Mutating a minibinder against a cystatin domain-containing protein

The target was a cystatin domain-containing protein from Leuciscidae, with the sequence: MTTEKQMPGGWSTEKPVTDEVENMCIKVANQAGVHFDVFIPKTYRHQTVAGRNFLVKVKVAEDDKYLHAMIFQAPSEGGKLTVKGVQYPKSNKDPLVPF

The starting minibinder had the sequence: SEEELEELSEEDKQVMQIMMQIIFILRAERFQELMRKGGKVSKEELLKEEEHMERFIARLKRFLERNGPSEQVEENIEEMERNLEALKALREAQ

Co-folded model of the target and the binder:
Amino acid sequence: MTTEKQMPGGWSTEKPVTDEVENMCIKVANQAGVHFDVFIPKTYRHQTVAGRNFLVKVKVAEDDKYLHAMIFQAPSEGGKLTVKGVQYPKSNKDPLVPF
Amino acid sequence: SEEELEELSEEDKQVMQIMMQIIFILRAERFQELMRKGGKVSKEELLKEEEHMERFIARLKRFLERNGPSEQVEENIEEMERNLEALKALREAQ
């Protein structure tokens, strides 16, 4: 079992999405008012700052087409979600790198 | 929603434009697939895609109204409108 090593302000290793992260992605897409026919969050990395940053790999087509999304969750209990950036096109093999 | 768009920063507007461009590309690819299948596509499947295109076209037009002209968004609308007409023609030929 490999223990994830995190420095203050560091990014976690890549992990499969949890229900929480998947729901965040769905909320963000809904807030943006956009509809994807294929929208399958796969993996993510997170960073604890004042709030939380999530870097998520999302499958958006049947073939090898992904996007990488940077989502910030504010530190308040309401946890307002903001999309900080999106990279597209990406393939499944592209590393999930903070941007 | 469009109320949320009215409150967006310039950075948030840029992210929204990127998201809309990604959706446009994916819809154009879906359109090409449907046209390739032709008569094998059901009327129901065609109607569903037409509805999605109509809603997205409306969203792009509202984006232009609120944020000013964009040649890229305008070109995307024109292409989607042509594609929508082609889907309707395919459905009516069924």

All structures and outcomes described here are computed predictions, and none has been checked by experiment.

Round 1 introduced I18Y and M20F into the binder's first helix, and the variant came out ahead of the starting design in the prediction. The start had no reliable placement on the target. Now Y18 lay against the target's V86 and formed a hydrogen bond with the backbone of Y88, while F20 rested on the target's V34. Aromatic rings offer broad surfaces for covering valines, which may have helped, although the two mutations could not be credited separately. This variant became the incumbent, the design against which the next was judged.

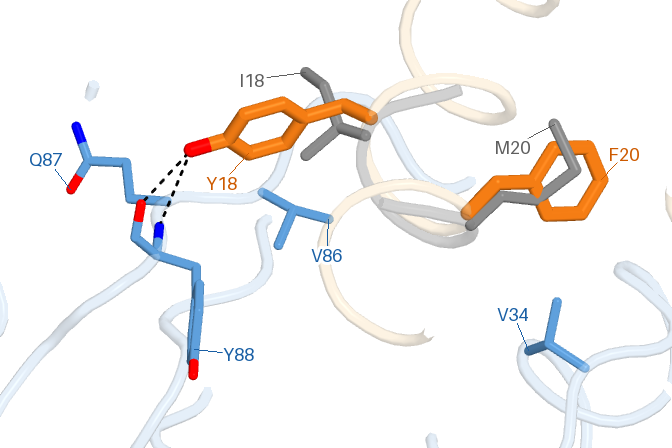
I18Y and M20F near the target's V34, V86, Q87 and Y88, with old side chains in gray, new ones in orange and target residues in blue. In every panel, a dashed line is a polar contact in that particular model; some don't hold up in repeat predictions, and the text doesn't count them.

Round 2 paired E29I with L64S and came out far behind. The binder's E29, in the first helix, had formed a salt bridge with the target's K65, whereas L64, in the second, had made no consistent contact. The variant could not be placed with confidence. Isoleucine cannot pair with a charge, and serine might have weakened the binder's own helical packing, so either mutation could have been responsible.

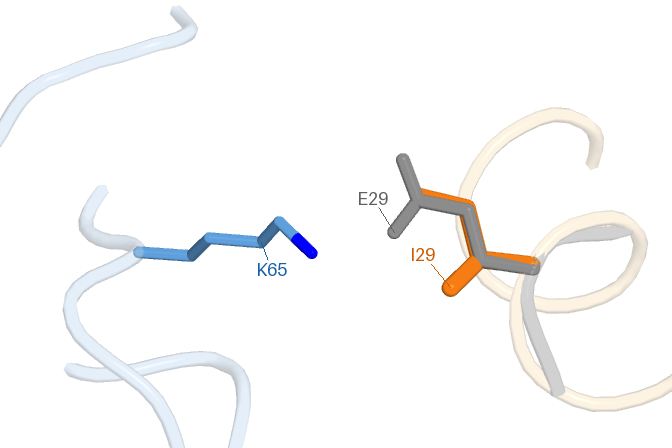
E29I beside the target's K65, with the variant overlaid on the earlier pose.

In round 3, R82K finished about level with the incumbent. Neither arginine nor lysine at this position in the binder's third helix made lasting contact with the target, and the charge was preserved. The mutation was not kept.

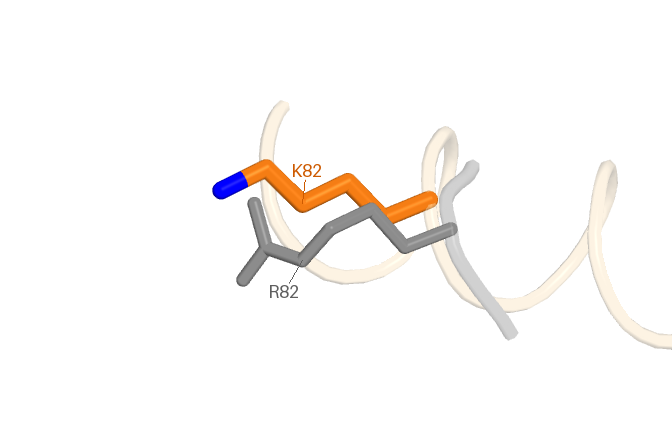
R82K, with no target residue close enough to be drawn.

M16H and R59K, tried in round 4, put the design far behind. The binder's M16 had rested on the target's A32, and R59, from the second helix, had hydrogen-bonded to the backbone of A32 while lying against G33. No dependable pose remained. Histidine is more polar than methionine, and lysine keeps arginine's charge but lacks its flat, multipronged hydrogen-bonding group; either difference may have mattered.

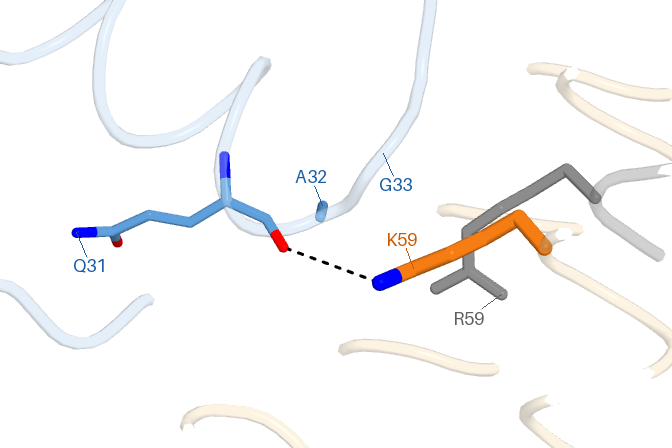
R59K near the target's Q31, A32 and G33.

Round 5 combined M16L with I23F and came out behind. The binder's M16 had touched the target's A32, and I23 had fitted against V34 and F36, but the variant's placement was uncertain. Both replacements were hydrophobic, which suggested a problem of shape, perhaps the branching of leucine or the bulk of phenylalanine.

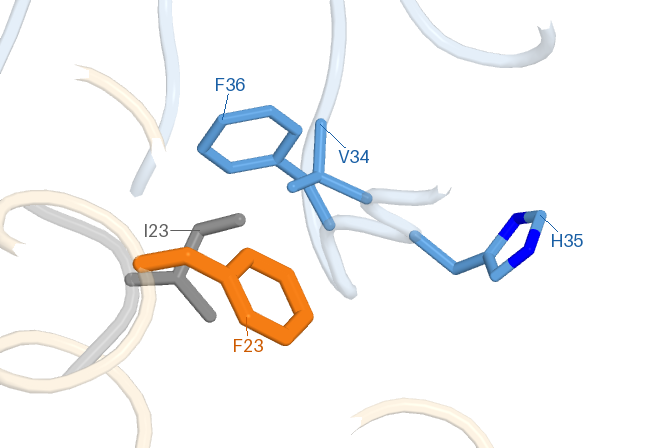
I23F near the target's V34, H35 and F36.

With Y18I and R59F, round 6 fell far behind in the prediction. The binder's Y18 and R59 had each hydrogen-bonded to the target's backbone, at Y88 and A32 respectively, and the variant had no well-defined pose. Neither new side chain could form a hydrogen bond, a plausible cost that could not be divided between them.

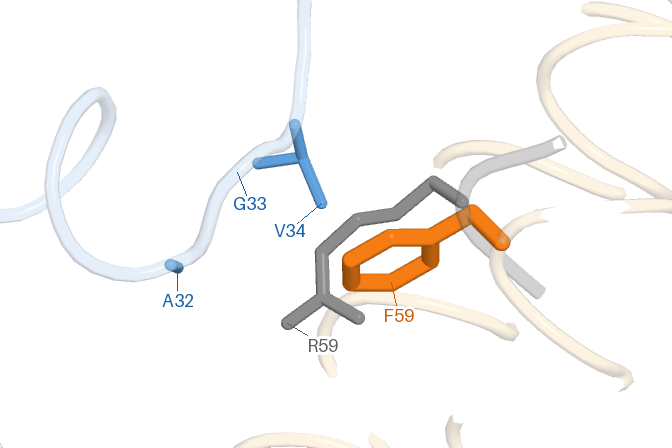
R59F near the target's A32, G33 and V34.

Round 7 made the single mutation I22Y, which came out far behind. Isoleucine at this first-helix position had nestled against the target's Y88; with tyrosine, the binding mode became uncertain. The site may have had too little room for a long, rigid ring.

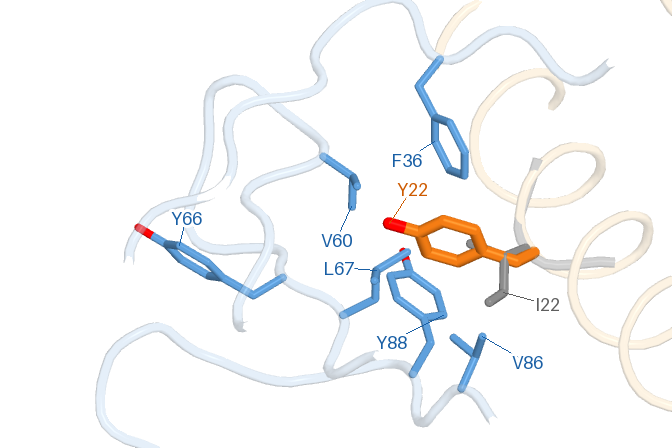
I22Y overlaid on the earlier pose, among the target's F36, V60, Y66, L67, V86 and Y88.

I22E, in round 8, also landed far behind and left no reliable pose. Glutamate put a charge where isoleucine had offered a nonpolar surface to the target's Y88. Taken together, the two substitutions suggested that position 22 needed both modest size and hydrocarbon character.

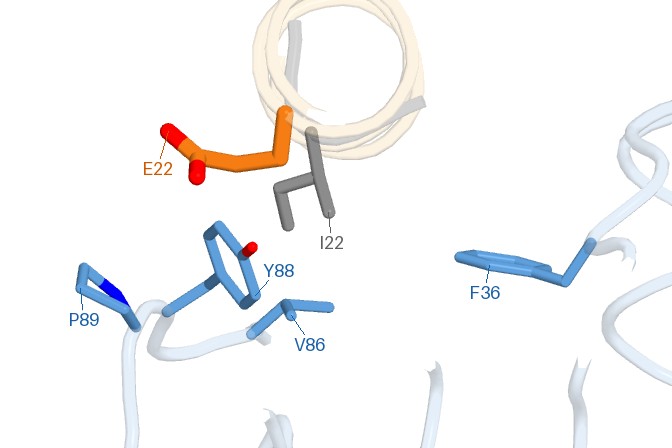
I22E overlaid on the earlier pose, near the target's F36, V86, Y88 and P89.

Round 9 tested E4N, and the prediction placed it far behind. E4, in a loop near the binder's N-terminus, had only grazed the target's Q31, yet the variant lost its defined placement. So faint a contact did not explain the result.

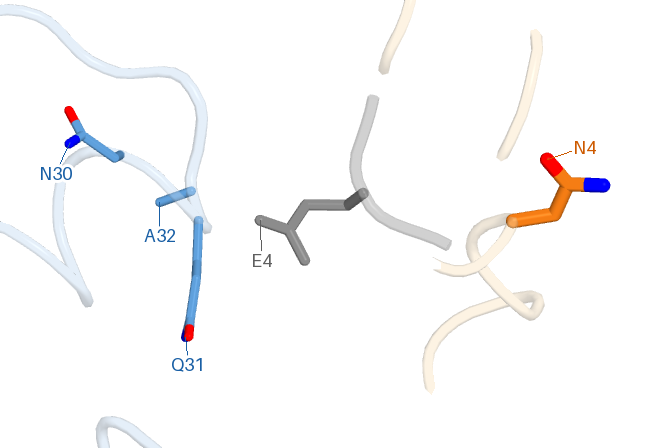
E4N overlaid on the earlier pose, near the target's N30, Q31 and A32.

In round 10, Y18I together with E29Q came out far behind, again without a trustworthy pose. The first mutation removed the ring that had covered the target's V86. The second kept glutamate's approximate shape but removed the charge that had paired with the target's K65. Either loss might have been enough.

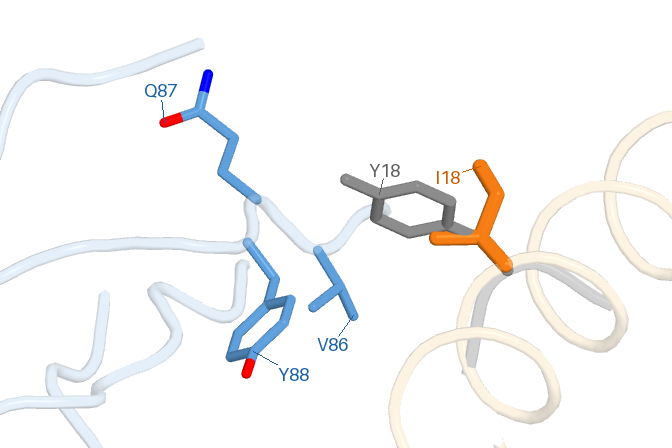
Y18I overlaid on the earlier pose, near the target's V86, Q87 and Y88.

Round 11 joined V15M to Y18I and ended far behind. The binder's V15 had sat against V83 in a target strand, with Y18 farther along at V86 and Y88, and the variant could not be positioned reliably. Methionine may have been too long for its site, but every variant carrying Y18I had fallen behind, so V15M could not be judged alone.

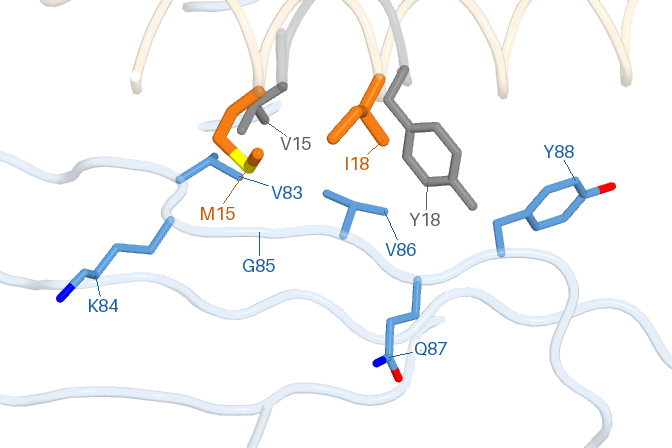
V15M and Y18I beside the target's V83, K84, G85, V86, Q87 and Y88.

D12E, the mutation of round 12, came out far ahead in the prediction. Both aspartate and glutamate at this first-helix position merely brushed the target's T82, and a hydrogen bond between the binder's H52 and the target's H35 disappeared. The contacts therefore did not account for the gain, although glutamate generally suits a helix better than aspartate does. D12E joined I18Y and M20F in the incumbent.

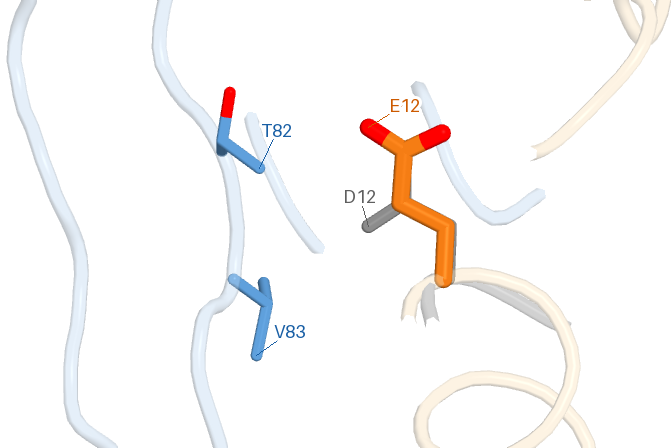
D12E near the target's T82 and V83.

Round 13 tried E29L alone and came out far behind. The salt bridge from E29 to the target's K65 was no longer possible, and no convincing pose was found. Isoleucine, glutamine and now leucine had all appeared here in variants that fell far behind, and this single mutation gave the clearest reason to infer that the negative charge mattered.

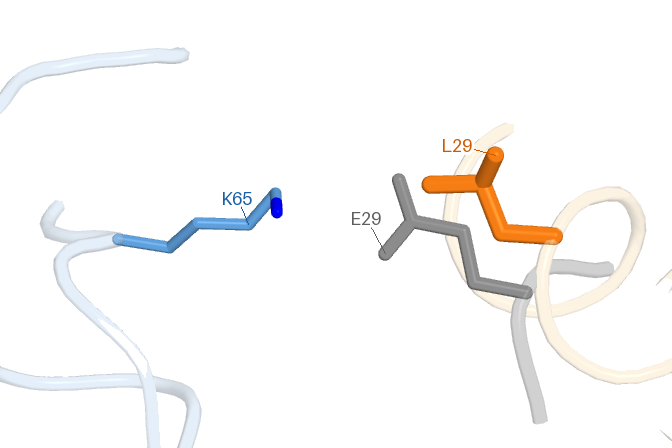
E29L beside the target's K65.

Round 14 brought V15S and M19I, which together moved the design far ahead. In the first helix, V15 had lain against the target's V83 and G85; S15 instead touched T82 and V83 and hydrogen-bonded to the backbone of V83. M19 had rested on the target's V86, whereas I19 settled among V28, A32, V34 and V83.

Other contacts shifted too. The binder's E12 gained a salt bridge with the target's K80, and Y18 left V86 and Y88 to lie along V83, K84 and G85, with a hydrogen bond to the backbone of K84. A small polar residue beside the strand and a branched one in the hydrophobic patch plausibly seated the helix better, though neither was tested alone. Both mutations were carried forward.

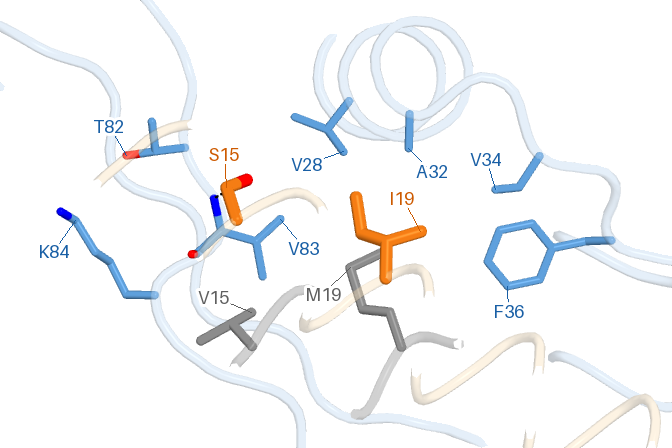
V15S and M19I among the target's V28, A32, V34, F36, T82, V83 and K84.

Y18D and R59Q, in round 15, came out far behind. D18 gave up tyrosine's contacts with the target's V83, K84 and G85 and only skimmed V86. Q59 hydrogen-bonded to the backbone of the target's G33, replacing arginine's bond to A32. Neighboring contacts were reshuffled, with the binder's I19 trading the target's V28 for F36. A pose survived, but the lost hydrogen bond at position 18, the added negative charge or the shorter reach at 59 may have counted against it.

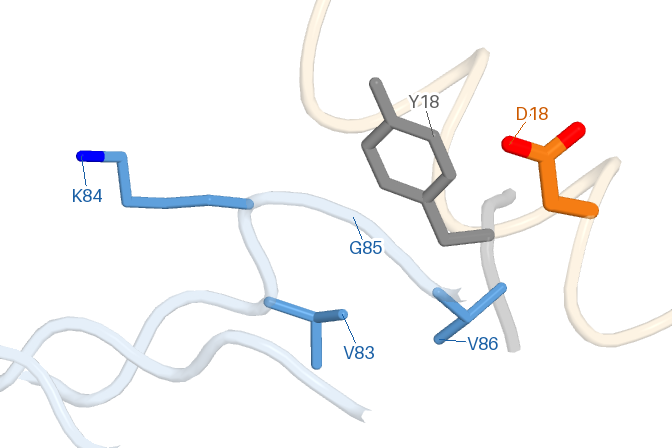
Y18D beside the target's V83, K84, G85 and V86.

Round 16 combined Y18N with I23A and came out roughly even. N18 lost tyrosine's packing but hydrogen-bonded to the backbone of the target's V83 and K84, and A23 still touched V34 and F36, as isoleucine had. The binder's I19 moved from V34 to F36, while I22 gained contact with F36 and L67. Hydrogen bonding and repacking apparently made up for the smaller side chains, so a ring at 18 was not indispensable in this setting. The incumbent stayed.

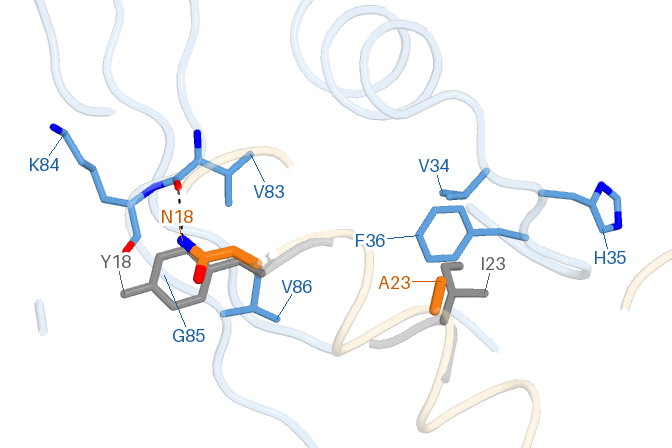
Y18N and I23A near the target's V34, H35, F36, V83, K84, G85 and V86.

In round 17, S9Q and E11T left the design about level in the prediction. S9, in a binder loop, had been in glancing contact with the target's K80, and Q9 had no regular partner. In the first helix, E11 had brushed the target's T82 and K84, while T11 lay against T82. These peripheral exchanges seemed to matter little and were not retained.

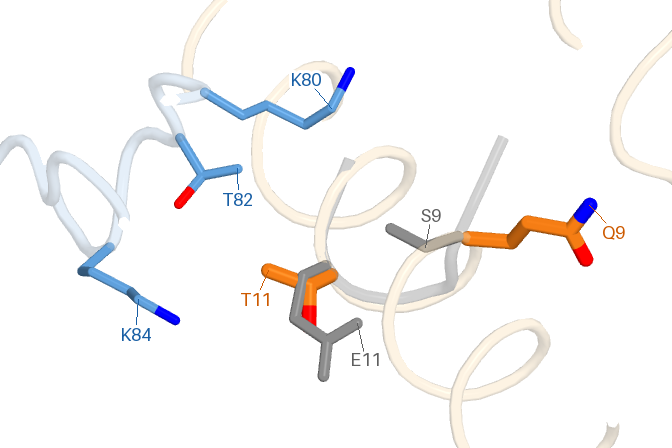
S9Q and E11T near the target's K80, T82 and K84.

The best design was that of round 14, carrying D12E, V15S, Y18 in place of isoleucine, M19I and M20F. It came out far ahead of the start, with a confidently predicted interface and the sequence: SEEELEELSEEEKQSMQYIFQIIFILRAERFQELMRKGGKVSKEELLKEEEHMERFIARLKRFLERNGPSEQVEENIEEMERNLEALKALREAQ

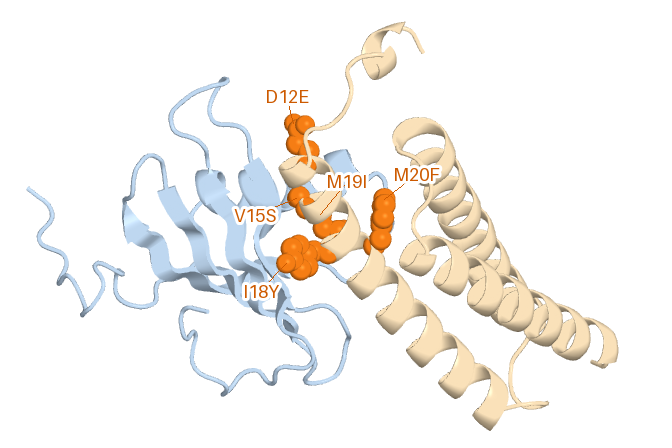
The whole final complex, with the target in pale blue, the binder in pale orange and the side chains that differ from the start as orange spheres.

The predictions favored a first helix that laid nonpolar side chains across the target's hydrophobic surface: I19 among V28, A32, V34 and V83, F20 on A32 and V34, I22 on V86 and Y88, and I23 on V34 and F36. The binder's I25 and L26 extended this surface to the target's Y88, and H52 and F56 reached H35 and V34 from the second helix, though none of these four was varied. Polar contacts framed the patch. The favored arrangement had a small hydrogen-bonding residue at 15 and tyrosine or possibly asparagine at 18, both meeting the target's strand backbone, with R59 bonding to the backbone of A32. The binder's E12 and E29 paired with the target's K80 and K65, and the untested R27 with D37.

The clearest things to avoid, by these predictions, were a large ring or a negative charge at binder position 22, loss of the acid at 29 and, for unexplained reasons, asparagine at 4. Isoleucine or aspartate at 18, phenylalanine at 23 and replacements of M16 or R59 were also disfavored, though only ever in combination with other mutations.